The target was antibiotic biosynthesis monooxygenase from the Terrabacteria group, possibly a single domain of it.

Target sequence: MVIEIAVITIVPGQEKDFEVAFEKARAYLAASPGCLSYQLTRCIEHPTRYVLRNEWATLADHTEVFRGSDAYQAYRDLVYPYYGAPPDVLHYHDVG

Starting nanobody, numbered sequentially along the chain: QVQLQESGGGLVQAGGSLRLSCAKSGRTSKKYDMGWFRQAPGKEREFVAAIFGKRGTTNYADSVKGRFTILRDKGMNTAYLQMNSLEPEDTAVYYCAATQYMTTRIEDYEFWGQGTQVTVSS

Predicted structure:
Amino acid sequence: MVIEIAVITIVPGQEKDFEVAFEKARAYLAASPGCLSYQLTRCIEHPTRYVLRNEWATLADHTEVFRGSDAYQAYRDLVYPYYGAPPDVLHYHDVG
Amino acid sequence: QVQLQESGGGLVQAGGSLRLSCAKSGRTSKKYDMGWFRQAPGKEREFVAAIFGKRGTTNYADSVKGRFTILRDKGMNTAYLQMNSLEPEDTAVYYCAATQYMTTRIEDYEFWGQGTQVTVSS
Repeated sequence: MVIEIAVITIVPGQEKDFEVAFEKARAYLAASPGCLSYQLTRCIEHPTRYVLRNEWATLADHTEVFRGSDAYQAYRDLVYPYYGAPPDVLHYHDVG
Repeated sequence: QVQLQESGGGLVQAGGSLRLSCAKSGRTSKKYDMGWFRQAPGKEREFVAAIFGKRGTTNYADSVKGRFTILRDKGMNTAYLQMNSLEPEDTAVYYCAATQYMTTRIEDYEFWGQGTQVTVSS
């Protein structure tokens, strides 16, 4: 199991619309093989800053299976319009 | 399969301008966005600029902000890099690259052109 952390910066003023779009987009995560959980959070100190925390059974389930799928293309069409900058995406092991 | 072909490189004097073009061809069911990287002699290949999605969200390396502009045709099959106020440090091979992701990380770019040389003389 690996943890994906995506730090996302949203175009100022579009935060609510992004959150609505993510409600639709999360279905593609939920249906993806190996996606174990997903959580979108909004930074309190910087309201245009979000973190998407996903758990994947393996790294390849995210970086190869999901990212190589038609589901990913649909996901990006829903959320990319709201991104003000490229997200910072890294993967982590749980160390307890 | 996606193929990328750069053009427009050459020799230019410092303070001058140059416009690079990259043509994307081939068939795919996936949406690819285009960006530019460059590699100076003895250095690693580095991100320069990219344009993402239908809205055309752009991102630039700090070293080129305000001097370089990335543009794209309406069909999203050609990207341009307008380079103004060129400096000798901009001398490099410039590579067009394509990715499915909104990213500046070199490892996320799947397809690459062969590169075009830009030389800025002082």

All structures and effects described here were computed, and none was measured.

The first candidate, Tyr101→Phe + Met102→Asp + Thr104→Tyr, was predicted to bind much more weakly than the starting nanobody. In that design's CDR3, Tyr101 lay against the target's Arg67 and Tyr72, Thr104 against Pro86, and Met102 among Tyr80, Tyr83, Pro86 and Pro87. No reliable pose emerged after the swaps, so none could be singled out, and the start remained the template for further changes.

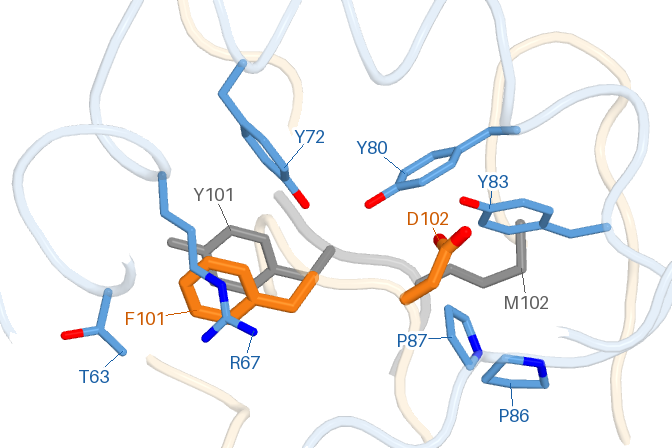
Met102→Asp and Tyr101→Phe near the target's Arg67, Tyr72, Tyr80 and Pro86, with old side chains gray, new ones orange and target residues blue. In every panel, a dashed line is a polar contact in that particular model; the text follows the consensus of the predictions, so the two can differ.

With Tyr101→Phe + Asp108→Glu, predicted affinity was higher, and this candidate became the template. Phe101 still rested on the target's Arg67 and Tyr72, suggesting that the hydroxyl was dispensable. Glu108, also in CDR3, kept the salt bridge to Arg67 with a longer reach. The unchanged contacts did not reveal which swap helped.

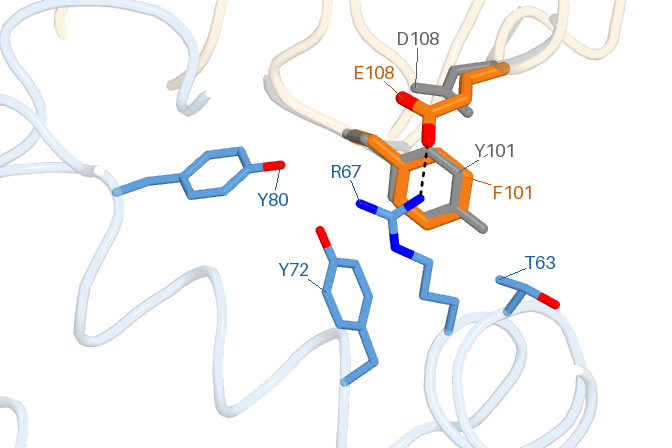
Tyr101→Phe and Asp108→Glu beside the target's Arg67 and Tyr72.

Arg55→Trp + Glu108→Leu was predicted to destabilize the complex severely. Arg55 in CDR2 had touched the target's Pro81 and hydrogen-bonded to its backbone, while Glu108 had paired with Arg67. Leucine cannot form that salt bridge, a plausible cost, but the candidate could not be placed with confidence and the bulky tryptophan may also have mattered.

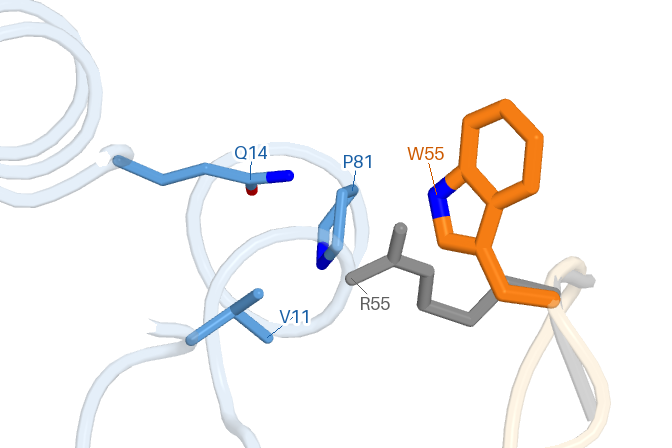
Arg55→Trp, overlaid on the template's pose, near the target's Val11 and Pro81.

For Asp33→Ile + Phe52→Gly, the predicted effect was strongly negative. The swaps removed the CDR1 carboxylate that paired with the target's Arg76 and the CDR2 ring that covered Pro86. Either loss could explain why no dependable binding mode was found.

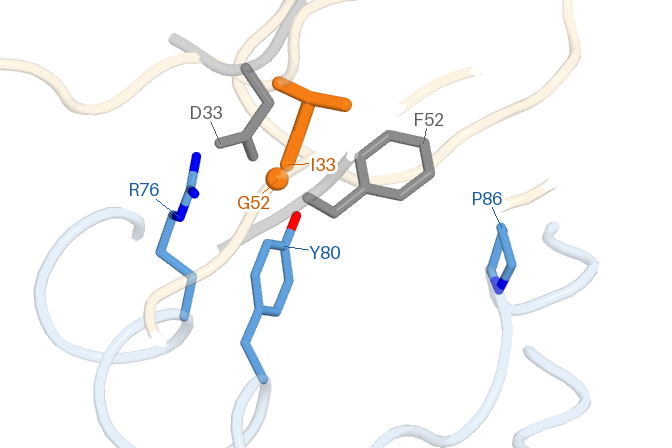
Asp33→Ile and Phe52→Gly, superimposed on the template's pose, by the target's Arg76, Tyr80 and Pro86.

Phe52→Pro + Gln100→Thr gave a far lower predicted affinity. Gln100 in CDR3 had hydrogen-bonded to the target's Gln73 and, through its backbone, to Arg76 and Tyr80. Proline at 52 took away the ring on Pro86 and would constrain the CDR2 backbone. With the pose uncertain, the two effects could not be separated.

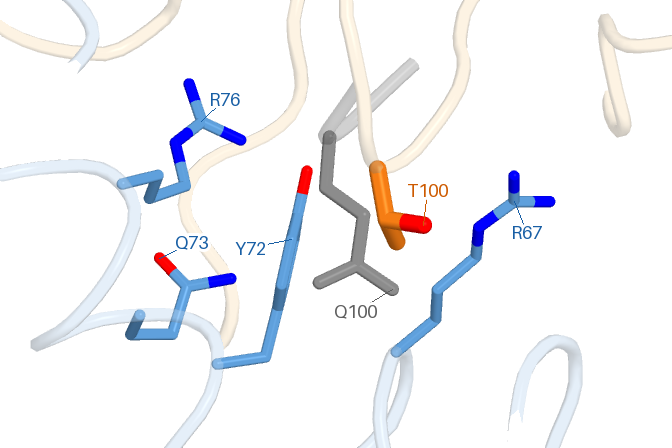
Gln100→Thr among the target's Tyr72, Gln73 and Arg76.

The candidate with Lys31→Glu + Met102→Asn was predicted to bind far more weakly. Lys31 in CDR1 had formed a salt bridge with the target's Asp77, which glutamate would repel, and asparagine offered less nonpolar surface than methionine to the Tyr80, Tyr83 and proline patch. No trustworthy pose was available to check either idea.

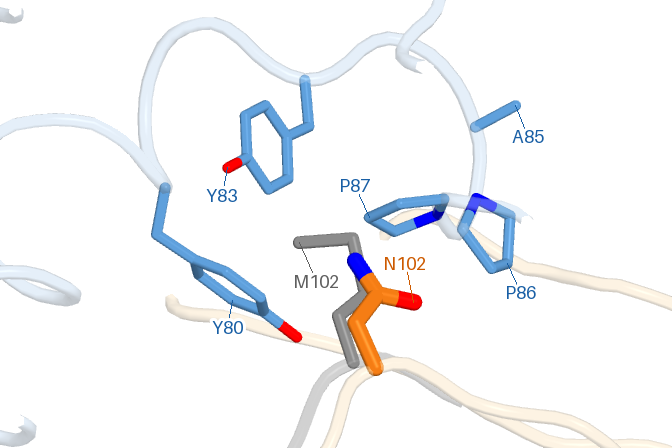
Met102→Asn facing the target's Tyr80, Tyr83, Pro86 and Pro87.

Predicted affinity was also much lower with Asp33→Asn + Arg55→Gln + Arg105→Trp. Three charges vanished together: Asp33 had paired with the target's Arg76, Arg55 had bonded to the Pro81 backbone, and Arg105 in CDR3 had held Asp88 and the Val89 backbone on a target strand. Losing two salt bridges was a likely cause, though the pose was unresolved.

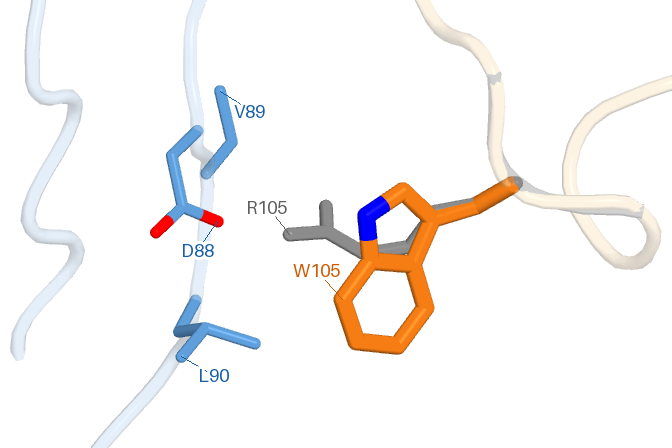
Arg105→Trp, laid onto the template's pose, beside the target's Asp88, Val89 and Leu90.

Met102→Asp + Thr104→Tyr was predicted to stabilize the complex greatly, and became the template. Asp102 gave up methionine's proline contacts and backbone hydrogen bond to the target's Tyr80, but stayed against Tyr80 and Tyr83 and formed a salt bridge with Arg76. Tyr104 lay on Pro86, as threonine had. Elsewhere, the binder's Asp33 gained a hydrogen bond to Tyr80 and Lys30 met Gln73, while Lys31 lost Asp77 and Arg55 left Pro81.

Placing a second carboxylate on Arg76 may have driven the gain, although Tyr104 arrived with it. Notably, this sequence differed from the first candidate only in having Glu108 rather than Asp108. The contacts did not explain so large a difference, but it showed how much a swap's predicted effect could depend on its background.

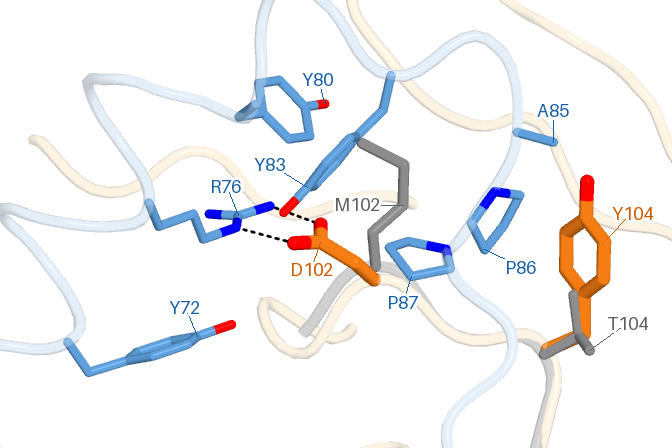
Met102→Asp and Thr104→Tyr with the target's Arg76, Tyr80, Tyr83 and Pro86.

Lys31→Arg + Asp102→Phe had a large negative predicted effect. Phe102 filled the target's tyrosine and proline patch but could not pair with Arg76. Arg31 bridged to Asp77 and bonded to Gln73, yet brought positive charge close to Arg76. The pose shifted and the binder's Asp33 lost Tyr80. Apparently the added packing could not offset a poorer charge match.

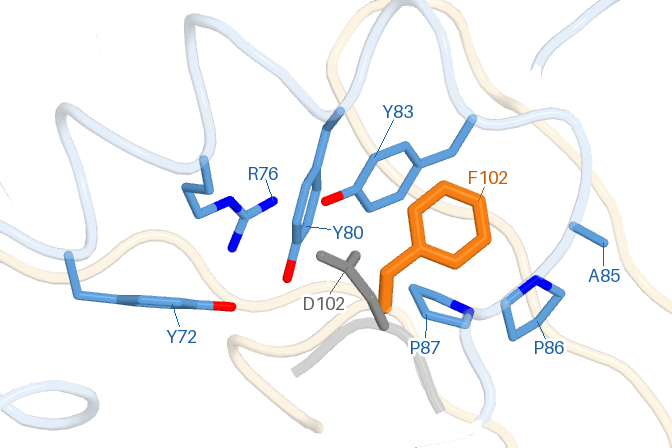
Asp102→Phe among the target's Arg76, Tyr80, Tyr83 and Pro86.

The candidate carrying Lys31→Asn + Arg55→Thr + Gln100→Thr was predicted to bind more tightly and took over as the template. Asn31 kept the backbone hydrogen bond to the target's Arg76 and the contact with Tyr80. Thr55 only grazed Val11, where arginine had rested, and Gly84, while the binder's Lys54 gained contact with Tyr80. Thr100 preserved hydrogen bonds to Tyr72, Gln73 and Arg76 and added packing against Arg76.

That packing, or shedding positive charge near Arg76, may have helped. Threonine's acceptance here also cast suspicion on Pro52 in the earlier pairing, although the template had since changed.

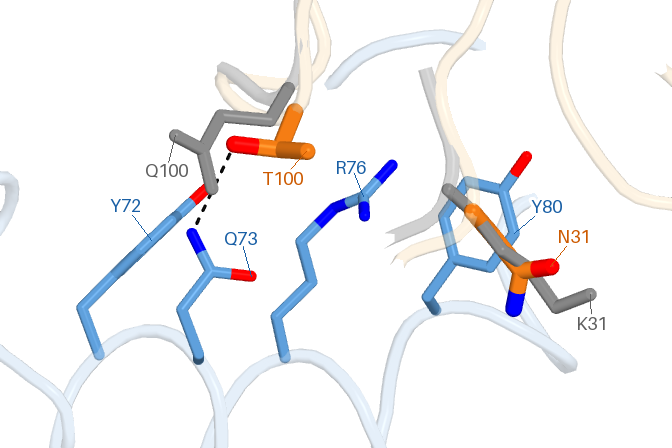
Gln100→Thr and Lys31→Asn next to the target's Gln73, Arg76 and Tyr80.

Phe52→Leu + Gly53→Leu + Thr103→Asn was predicted to destabilize the complex markedly. Phe52 by now spanned the target's Tyr80, Tyr83, Ala85 and Pro86, Gly53 made a backbone hydrogen bond to Tyr80, and Thr103 in CDR3 merely brushed Pro86. No credible pose resulted, perhaps because leucine covered less at 52 or crowded the close approach at 53.

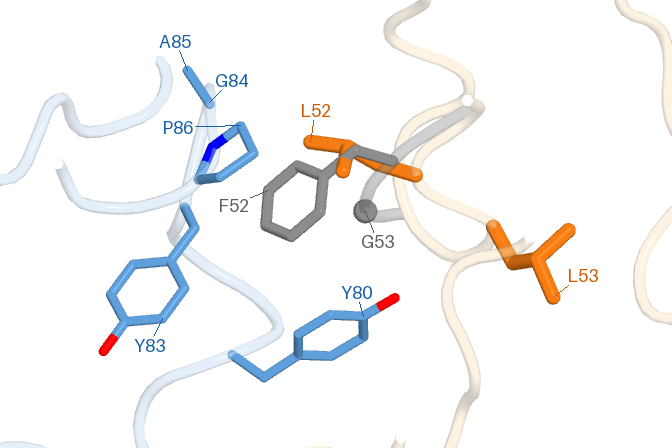
Phe52→Leu and Gly53→Leu, overlaid on the template's pose, by the target's Tyr80, Tyr83, Ala85 and Pro86.

Asn31→Asp + Tyr104→Phe left predicted affinity essentially unchanged, and the template was kept. Asp31 bonded to the target's Arg76 through its backbone and touched Tyr80, just as asparagine had, without forming a salt bridge. Phe104 still sat on Pro86. Neither the extra charge nor the missing hydroxyl appeared to matter much.

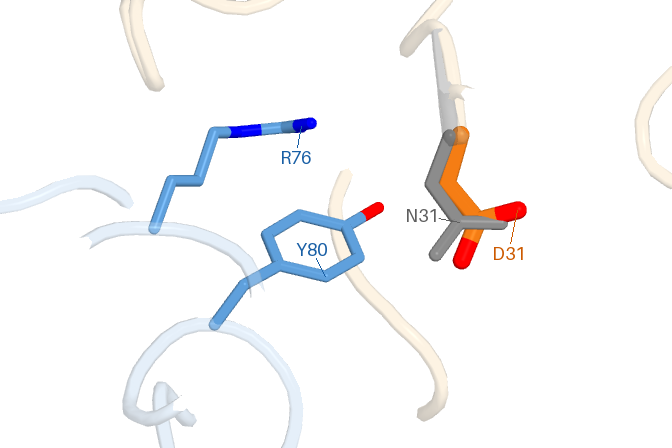
Asn31→Asp beside the target's Arg76 and Tyr80.

With Asp102→Ser + Arg105→Val, the nanobody was predicted to bind much more weakly. Ser102 lost the salt bridge to the target's Arg76 and only skimmed the surrounding residues. Val105 made no lasting contact where arginine had held Asp88 and Val89. Both charge pairs probably counted, though their shares were unknown.

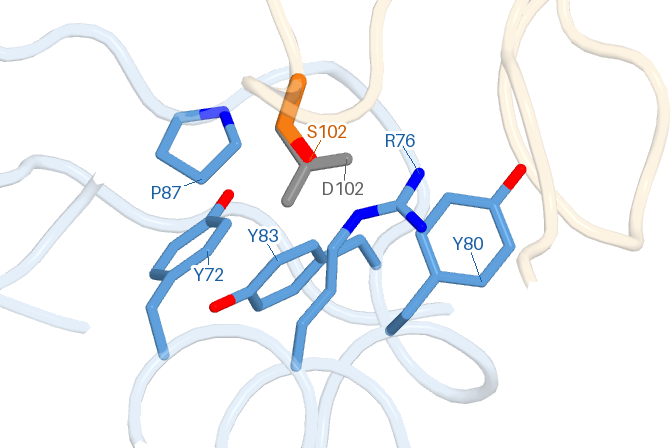
Asp102→Ser near the target's Arg76, Tyr80 and Tyr83.

The predicted effect of Asn31→Thr + Asp33→His was sharply negative. Asn31 had contacted the target's Arg76 and Tyr80, and Asp33 had supplied a salt bridge to the first and a hydrogen bond to the second. Histidine, larger and lacking the negative charge, seemed the likelier cause, but the pose was too uncertain to tell.

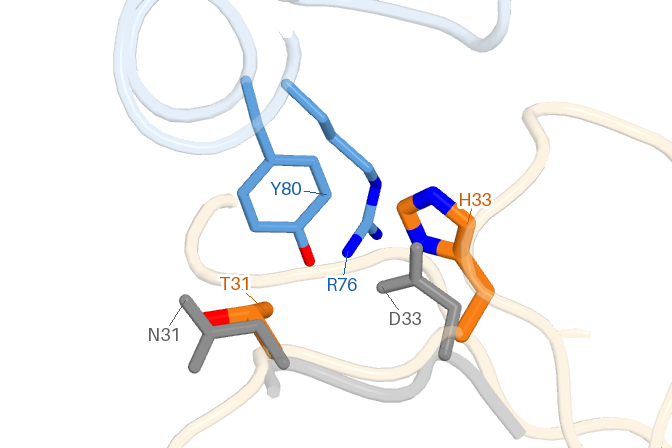
Asp33→His and Asn31→Thr, superimposed on the template's pose, by the target's Arg76 and Tyr80.

Asp33→Glu + Thr57→Leu yielded a much lower predicted affinity. Glu33 retained aspartate's contacts with the target's Arg76 and Tyr80. Leu57 in CDR2 traded a hydrogen bond to the Gly84 backbone for contact with Ala85, and the binder's Phe52 and Gly53 both lost Tyr80. The longer acid or the missing hydroxyl may have displaced CDR2, so preserving charge was not enough in this pair.

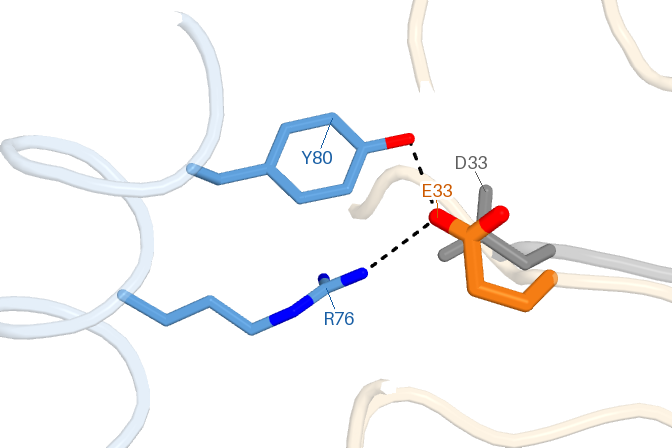
Asp33→Glu with the target's Arg76 and Tyr80.

Asn31→Lys + Phe52→Tyr + Asp102→Met was predicted to bind far more weakly. Met102 regained its original contacts but forfeited the salt bridge to the target's Arg76. Lys31 touched only Gln73, and Tyr52 only Tyr80. The pose shifted, with the binder's Lys54 reaching Asp77 and Asp33 losing Tyr80. The resemblance to the Phe102 candidate suggested that Asp102 helped set the nanobody's orientation.

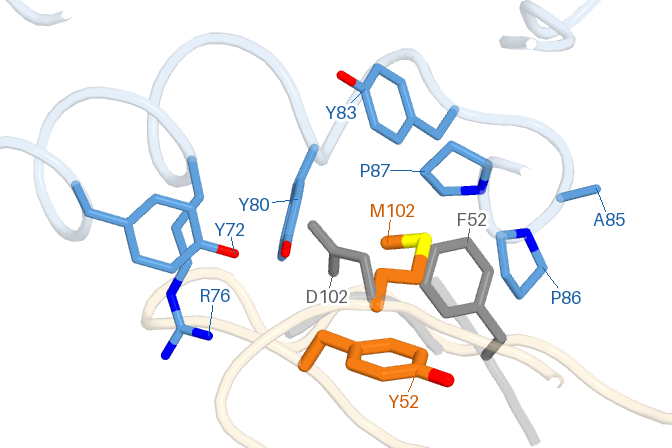
Asp102→Met and Phe52→Tyr among the target's Arg76, Tyr80, Tyr83 and Pro86.

The best design overall carried Lys31→Asn + Arg55→Thr + Gln100→Thr + Tyr101→Phe + Met102→Asp + Thr104→Tyr + Asp108→Glu. It was predicted to bind much more tightly than the start, with a confidently modelled interface.

Its sequence: QVQLQESGGGLVQAGGSLRLSCAKSGRTSKNYDMGWFRQAPGKEREFVAAIFGKTGTTNYADSVKGRFTILRDKGMNTAYLQMNSLEPEDTAVYYCAATTFDTYRIEEYEFWGQGTQVTVSS

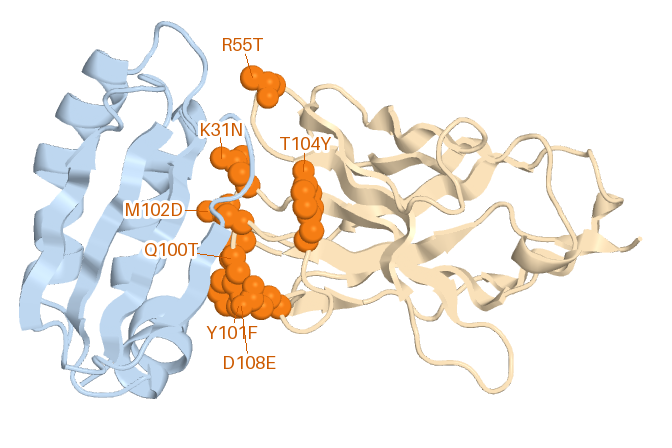
The whole final complex, with the target pale blue, the nanobody pale orange and side chains changed from the start as orange spheres.

The predictions favored a binder centered on the target's helical Arg76 and Tyr80. Aspartates at binder positions 33 and 102 both paired with Arg76, supported by Thr100 and by asparagine or aspartate at 31. Salt bridges from Glu108 to the target's Arg67 and from Arg105 to its Asp88 flanked this core. Aromatic rings suited the rest: Phe52 across Tyr80 and the adjoining loop, Phe101 on Arg67 and Tyr72, and tyrosine or phenylalanine at 104 on Pro86. Gly53 and Thr57 held CDR2 close through hydrogen bonds.

The predictions disfavored candidates that replaced Asp33 or Phe52, added bulk at 53 or 57, removed the charge at 105 or 108, or gave up Asp102 once it was established, even for more hydrophobic packing. Because swaps always came in groups, these preferences were inferences from combinations.